# A nanobody against a Streptomyces response regulator

A helical glutamate lies at the centre of this site, with other charged residues and exposed leucines around it. The target is a response regulator transcription factor from Streptomyces, possibly just one domain of it, and the binder is a nanobody. All structures and binding effects here are computed from modelled interfaces, and none is measured.

Target sequence: MRAGGSKTEQRDSLDGASPPGLKMLTEREREVLLLLADGPDNRTLARDLGIAERTVRAHLASINHKLGVQSRLQAGLLAVRHRMELSPE

Starting nanobody: QVQLVESGGGLVQPGGSLRLSCAASGSISGMTRVGWYRQAPGEQRESVASMYLSGRTLYADSVKGRFTISRDNAKNTVALQMNSLKPEDTAVYYCHALDLTDYSSNHYWGQGTQVTVSS

The predicted pose of the binder on its target:
């Protein structure tokens, strides 16, 4: 009998610990996330990064999925909290 | 390939000012982000100021209101005006540029210039 229990880690990405998905972000996703700390709209993000607005939306969806968050506000709060980790090495 | 060379560092008293300059060997006008990082002994390197393609700037909270980043695309230079300097600003300052494409990322770093704020 296989244990049916989830091997879940608690998904409170706002508790201060780095979410595991932060390391799974592409460089483009990290740049989008870093800019989210200031709360810009998608058109502004697109202009800042030199990409299409629909590409921004795709990155945001991927970021939310990888970070286990449900909104761009939650993603932005993670960006503020983990700013040092998002900096290039 | 782009090479970045910083200048303008030195020793200054608290409350003083310095202007750092970063000369690029190639075009920086298309870089996704240009900016300045700093690292003090025993500390992690931190972003100080950045500028994106749109001209949008980001500053570390510790320097906001005192430091100003600017870019001159015609001269291929990036500058950091540092006013009201504090001992806590003592660090090696690095110029940085990021070129992101759909398929690659390229980071360019200068060798660093020392800024020392001390009586």

Numbering runs sequentially along each chain, without antibody conventions. At the start, the binder's CDR1 and CDR3 loops meet that glutamate, target Glu31, and CDR3 also reaches target Glu27 and Arg28. CDR2 covers target Leu35, Arg47, Asp48 and Leu49, while the framework rests on target Met84, Pro88 and Glu89.

Every replacement is in the binder. Each mutant is made from, and compared with, the best design so far, called the incumbent.

## The loops around target Glu27 and Glu31

Problem: What does Ser105Lys do in CDR3?

Solution: Predicted binding is about unchanged, so the starting design stays. Serine hydrogen-bonds to target Glu27, whereas lysine only grazes it and forms no salt bridge despite the opposite charge. The serine's bond seems dispensable.

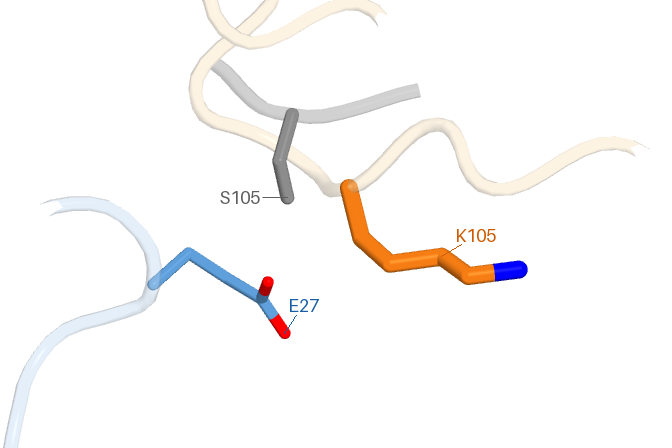
Ser105Lys beside target Glu27, with the old side chain gray, the new one orange and target residues blue. These views use one predicted model apiece and draw its polar contacts as dashes; some don't hold up in repeat predictions, and the text doesn't count them.

Problem: How do Leu98Phe and Ser105Gly fare together in CDR3?

Solution: The calculation strongly disfavors them. In the incumbent, Leu98 lies against target Glu31 and Ser105 bonds to target Glu27, but the mutant cannot be placed reliably. Since position 105 tolerates lysine, the bulky ring at 98 is the likelier cause, though neither replacement is isolated.

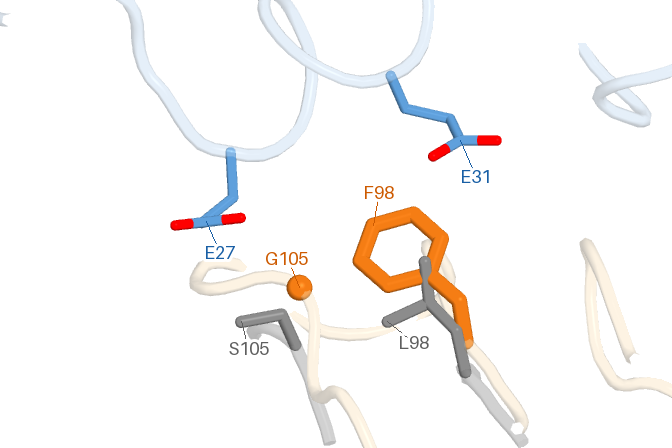
Leu98Phe and Ser105Gly with target Glu27 and Glu31.

Problem: What follows from Arg33Thr in CDR1, Ser54Val in CDR2, and His96Met and Asp102Glu in CDR3?

Solution: The predicted effect is strongly negative, and no dependable complex emerges. Threonine cannot reproduce Arg33's salt bridge to target Glu31, and valine lacks the hydroxyl Ser54 offers target Asp48. His96 and Asp102 only skim the target, so their loss may matter less.

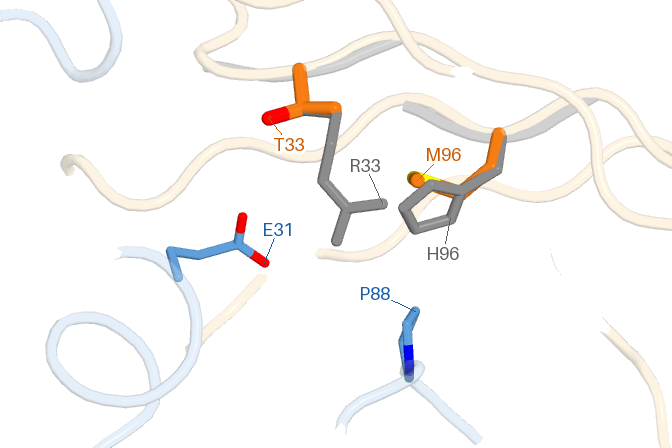
Arg33Thr and His96Met laid onto the incumbent's pose, with target Glu31 and Pro88.

Problem: Does Leu100His in CDR3 change predicted binding?

Solution: It is predicted to diminish binding. Leucine rests on target Arg28 and Glu31, while histidine shifts to Glu27 and Arg28. The binder also loses Ser105's bond to target Glu27 and Glu46's contact with target Met84. Leucine probably fits the hydrocarbon stems of the charged side chains better than a polar ring does.

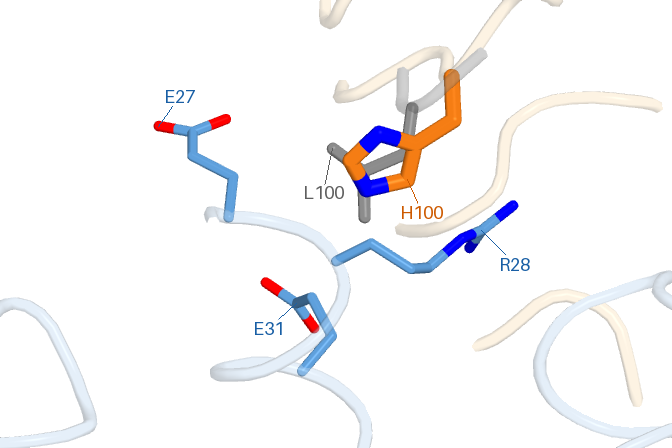
Leu100His among target Glu27, Arg28 and Glu31.

Problem: What if Ser54Ala and Leu58Tyr in CDR2 accompany Leu98His and Leu100Phe in CDR3?

Solution: This mutant underperforms badly in silico, with no trustworthy binding geometry. Rings replace both leucines on target Glu31 and the leucine on target Leu35, and alanine cannot keep Ser54's bond to target Asp48. Any of these could contribute.

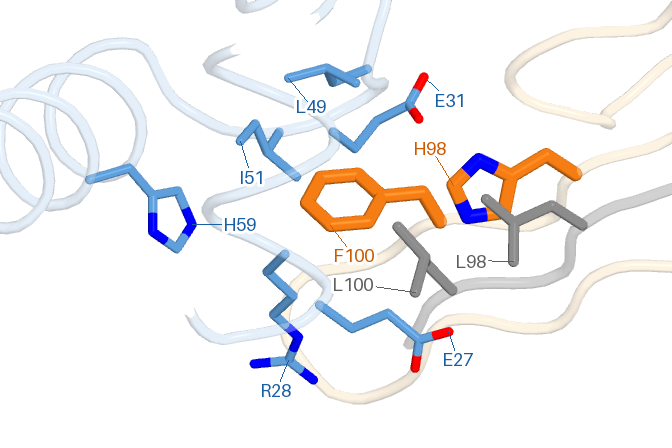
Leu100Phe and Leu98His near target Glu27, Arg28, Glu31 and Leu49.

Problem: How does the CDR3 pair Leu98Lys and Ser105Asn compare?

Solution: Predicted binding falls sharply, and the mutant's placement is uncertain. Lysine might seem a natural partner for target Glu31, but leucine's nonpolar contact may be what suits this spot. Asparagine also alters the bonding partner of target Glu27, so the blame cannot be assigned.

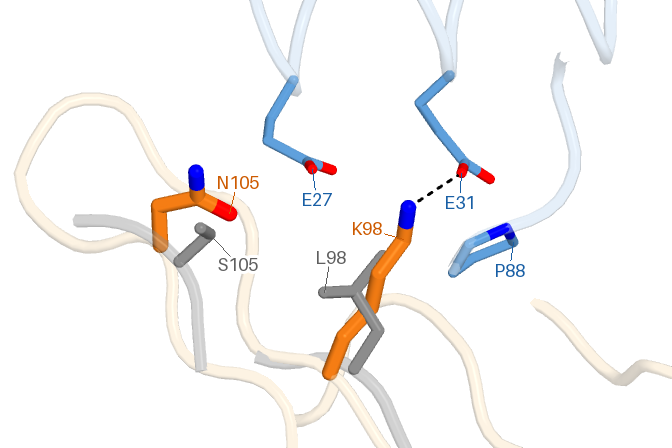
Leu98Lys and Ser105Asn with target Glu27, Glu31 and Pro88.

Problem: What is the effect of Thr101Asp in CDR3?

Solution: The predicted effect is positive, and this mutant becomes the incumbent. Threonine and aspartate both merely brush target Arg28, although a negative charge near arginine plausibly helps. The new contacts arise in CDR2, where Arg56 meets target Thr44 and Leu58 meets target Asp38, so local contacts do not explain the gain.

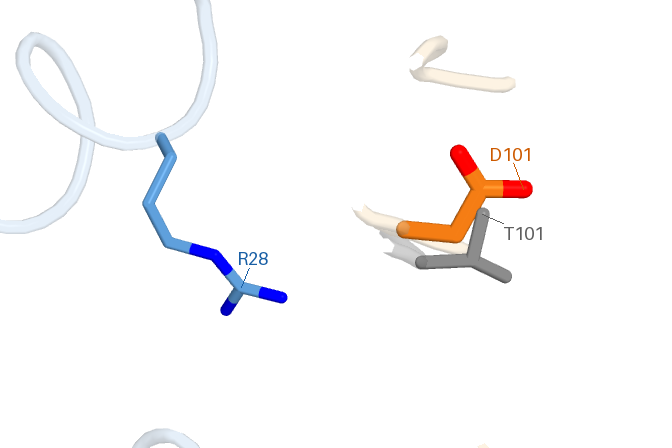
Thr101Asp beside target Arg28.

## CDR2 and its neighbours around target Asp48

Problem: How does a mutant with Arg33Leu, Leu53Ile, Ser54Gly and Ser105Thr perform?

Solution: It is heavily disfavored by the calculation and finds no convincing position on the target. Leucine cannot form Arg33's salt bridge to target Glu31, nor glycine Ser54's side-chain bond to target Asp48. The milder replacements affect Leu53, which lies on target Asp48 and Leu49, and Ser105, which lies on target Glu27.

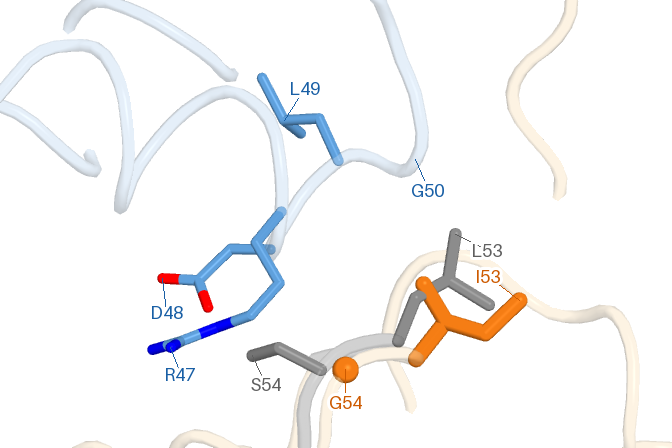
Leu53Ile and Ser54Gly by target Arg47, Asp48, Leu49 and Gly50.

Problem: What do Leu53Arg and Leu58Ile do in CDR2?

Solution: Together they are predicted to diminish binding. Leu53 makes a backbone hydrogen bond with target Asp48 and rests on target Leu49, whereas arginine only skims that stretch. Tyr52 also loses target Leu49, and Ser54 its close fit against target Asp48. Isoleucine preserves the contact with target Asp38, which suggests the trouble is at 53.

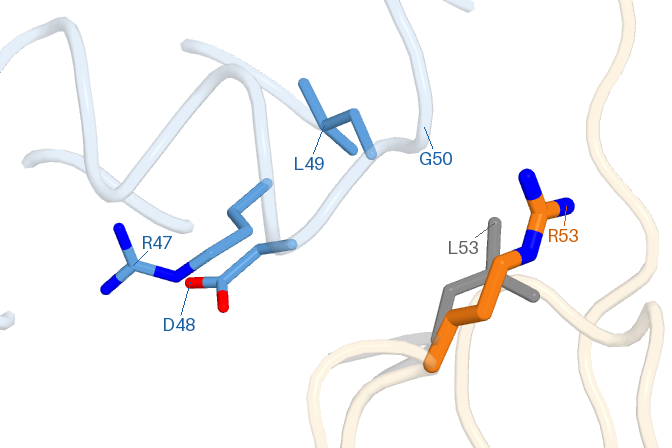
Leu53Arg by target Arg47, Asp48, Leu49 and Gly50.

Problem: What comes of Thr32His in CDR1 with Tyr52Leu in CDR2?

Solution: The pair outperforms the incumbent in silico and is carried forward. Histidine settles on target Leu49, which threonine only grazes in the previous design. Leucine keeps tyrosine's contacts with target Leu35 and Asp48 but gives up Leu49 and a hydrogen bond to target Glu31. Other contacts lapse, including Leu53's backbone bond. A better nonpolar fit may compensate, but neither replacement can be credited alone.

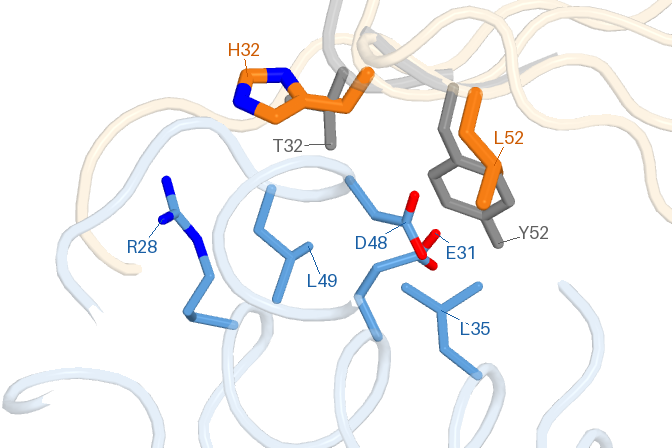
Tyr52Leu and Thr32His among target Glu31, Leu35, Asp48 and Leu49.

## The face spanning target Arg28 to Leu49

Problem: What happens with Leu100Ile in CDR3?

Solution: Its predicted effect is strongly negative. Both residues lie against target Arg28 and Glu31, so the contacts do not account for the drop. Branching closer to the backbone may make isoleucine a poorer fit.

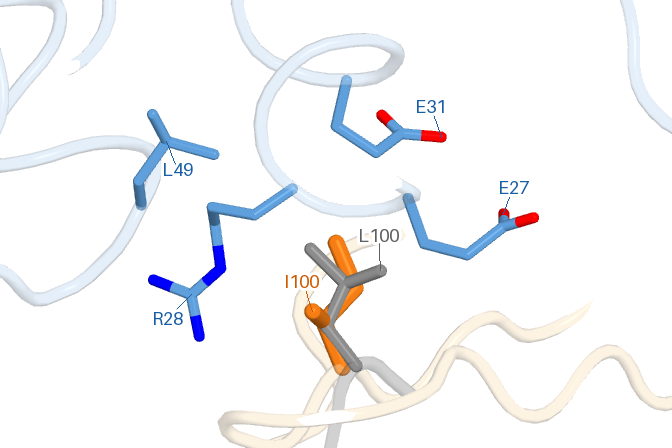
Leu100Ile with target Glu27, Arg28, Glu31 and Leu49.

Problem: How do Leu52Glu and Leu58Tyr in CDR2 combine with Leu98Trp and Ser104Asn in CDR3?

Solution: The mutant falls far behind in silico and yields no reliable complex. Glutamate brings a negative charge where leucine touches target Leu35 and the acidic Asp48. Large rings replace the leucines on target Asp38 and Glu31, while Ser104 is marginal to begin with. Repulsion and crowding are both plausible.

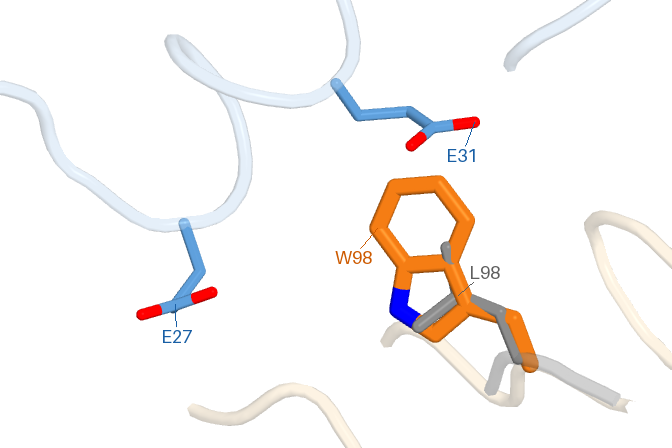
Leu98Trp laid onto the incumbent's pose, with target Glu27 and Glu31.

Problem: What do Leu53Arg and Leu58Ile do now that His32 and Leu52 are present?

Solution: The predicted effect is roughly neutral, and the incumbent stays. Arginine makes no lasting contact, but Leu53 is already loosely engaged here, perhaps leaving less to lose. Isoleucine again holds target Asp38. His32 gains hydrogen bonds to target Glu31 and the Asp48 backbone, while Leu98 loses Glu31.

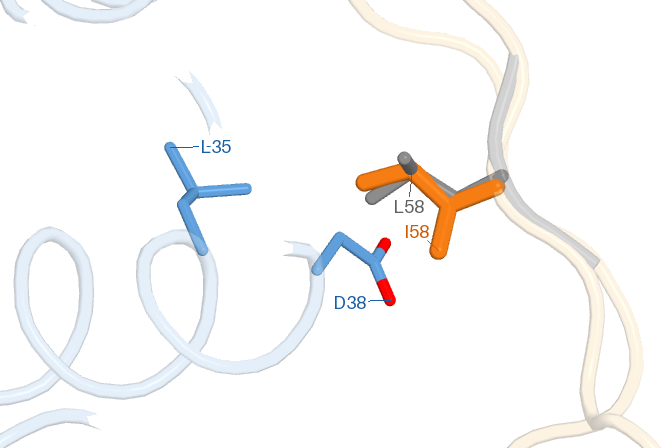
Leu58Ile with target Leu35 and Asp38.

Problem: How does the calculation treat Arg33Gly in CDR1 with Tyr103Arg in CDR3?

Solution: It strongly disfavors them, leaving the binder's position unresolved. Glycine removes the salt bridge to target Glu31, whereas Tyr103 has no stable target contact to lose. That points to position 33 without proving it.

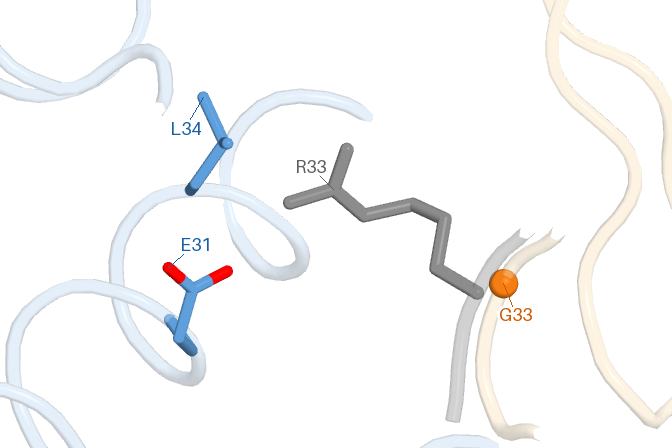
Arg33Gly near target Glu31 and Leu34.

Problem: What does Leu98Gly do alone?

Solution: It is predicted to diminish binding greatly. Glycine loses the contact with target Glu31, and Leu100 comes off target Arg28. A new contact between Trp109 and target Glu89 does not compensate. Leu98 probably both fills space and supports the shape of CDR3.

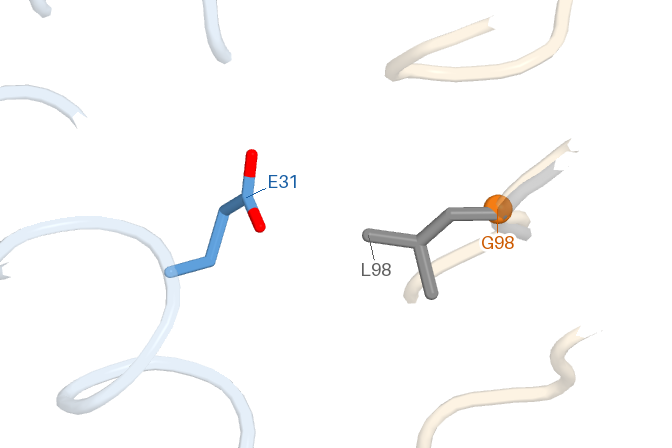
Leu98Gly beside target Glu31.

Problem: What results from His32Tyr, Arg33His, Ser54Thr and Ser105Glu?

Solution: The mutant underperforms severely in silico, with no credible placement. Histidine is shorter than arginine and mostly uncharged, a poor substitute opposite target Glu31. Glutamate at 105 may repel target Glu27, to which serine bonds. Tyrosine and threonine add bulk at target Leu49 and Asp48, and these effects cannot be separated.

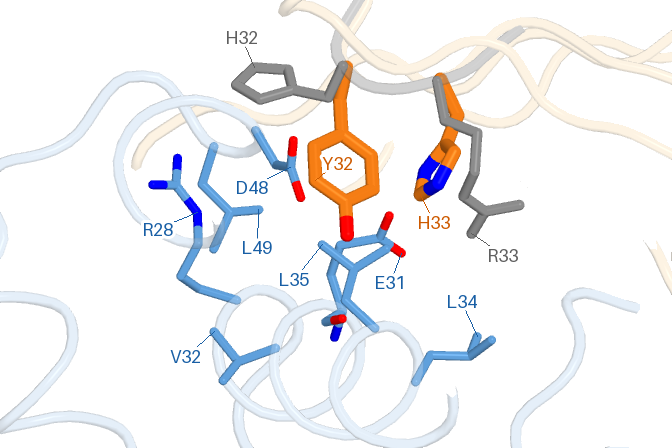
His32Tyr and Arg33His laid onto the incumbent's pose, near target Glu31, Leu35, Asp48 and Leu49.

Problem: What happens when Leu53Arg and Leu58Ile come with Tyr103Asp and Ser105Lys?

Solution: The combination is predicted to boost binding and becomes the incumbent. Arg53 only brushes target Asp48 and Leu49, Ile58 keeps target Asp38, and neither Asp103 nor Lys105 holds the target steadily. Ser105's bond is gone, but Asp101 now forms a salt bridge with target Arg28, His107 hydrogen-bonds to target Glu27, and Leu100 also reaches Glu27. Since the CDR2 pair alone is neutral in this background, one or both CDR3 replacements may help by repositioning their loop.

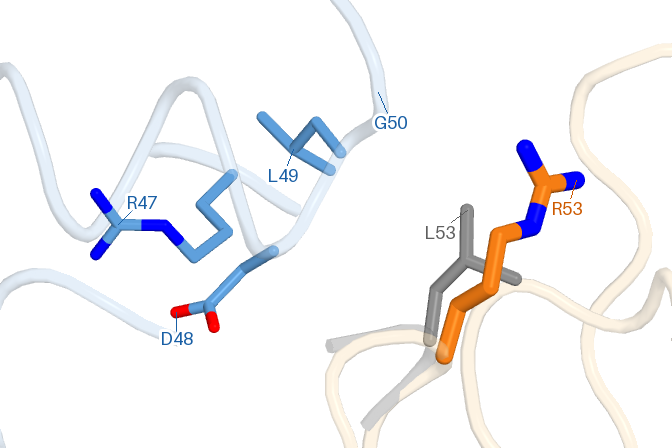
Leu53Arg by target Arg47, Asp48, Leu49 and Gly50.

Problem: How do Ser54Asn and Leu98Lys fare?

Solution: The predicted effect is strongly negative, and no reliable arrangement is found. Serine fits against target Arg47 and bonds to target Asp48, where asparagine needs more room. Lysine again replaces the leucine on target Glu31, a plausible but unisolated cause.

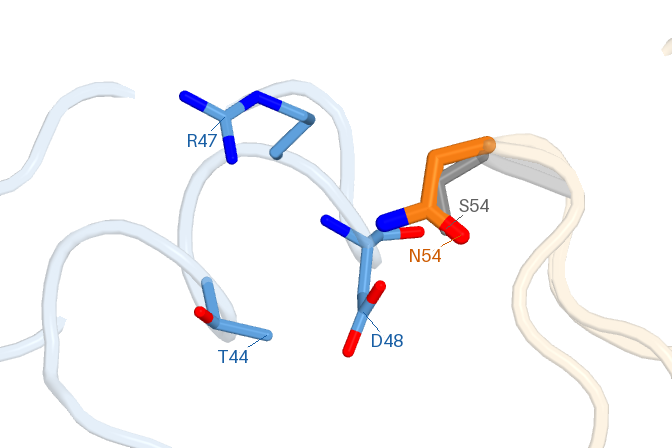
Ser54Asn laid onto the incumbent's pose, with target Thr44, Arg47 and Asp48.

Problem: What does Arg33Tyr do alone?

Solution: The calculation strongly disfavors it and cannot settle on a complex. Tyrosine is large and can hydrogen-bond, but cannot form a salt bridge with target Glu31. This single replacement supports the inference that arginine's charge and reach anchor the interface.

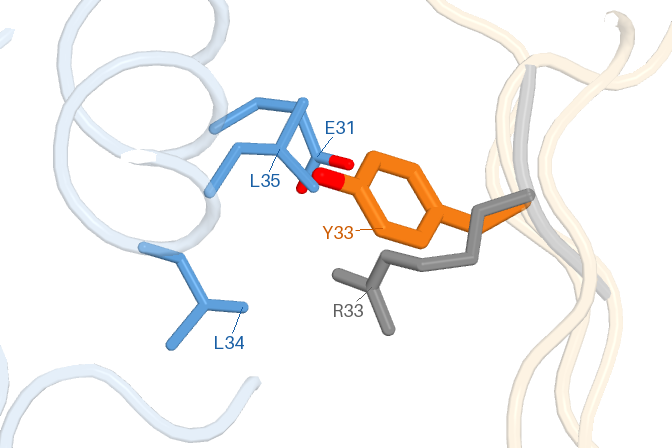
Arg33Tyr laid onto the incumbent's pose, with target Glu31, Leu34 and Leu35.

## The whole interface

The best design carries Thr32His, Tyr52Leu, Leu53Arg, Leu58Ile, Thr101Asp, Tyr103Asp and Ser105Lys. It far outperforms the start in silico, and its interface is modelled with confidence.

Final nanobody: QVQLVESGGGLVQPGGSLRLSCAASGSISGMHRVGWYRQAPGEQRESVASMLRSGRTIYADSVKGRFTISRDNAKNTVALQMNSLKPEDTAVYYCHALDLDDDSKNHYWGQGTQVTVSS

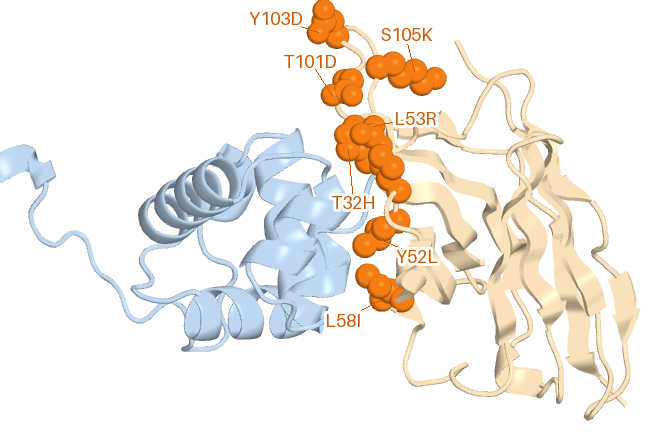
The final complex, with the target pale blue, the binder pale orange and side chains that differ from the start as orange spheres.

At target Glu31, the predictions favor binder Arg33 for the salt bridge, with Leu98 and Leu100 supplying nonpolar contact. Nearby, they favor Asp101 opposite target Arg28 and retain His107 on target Glu27. Position 105 need not bond to the target.

Around target Leu35, Asp48 and Leu49, the favored design uses His32 and Leu52 for a close fit, Ser54 for a hydrogen bond and Arg56 for a salt bridge. Ser54 is only ever replaced alongside position 33 or 98, so its own importance is uncertain. Leucine or isoleucine serves at 58, and framework Tyr37 and Trp109 remain on target Pro88, untested by replacement.

Above all, the predictions argue against replacing Arg33, Leu98 or Leu100: every mutant that does so fares worse, even when the change is as small as leucine to isoleucine.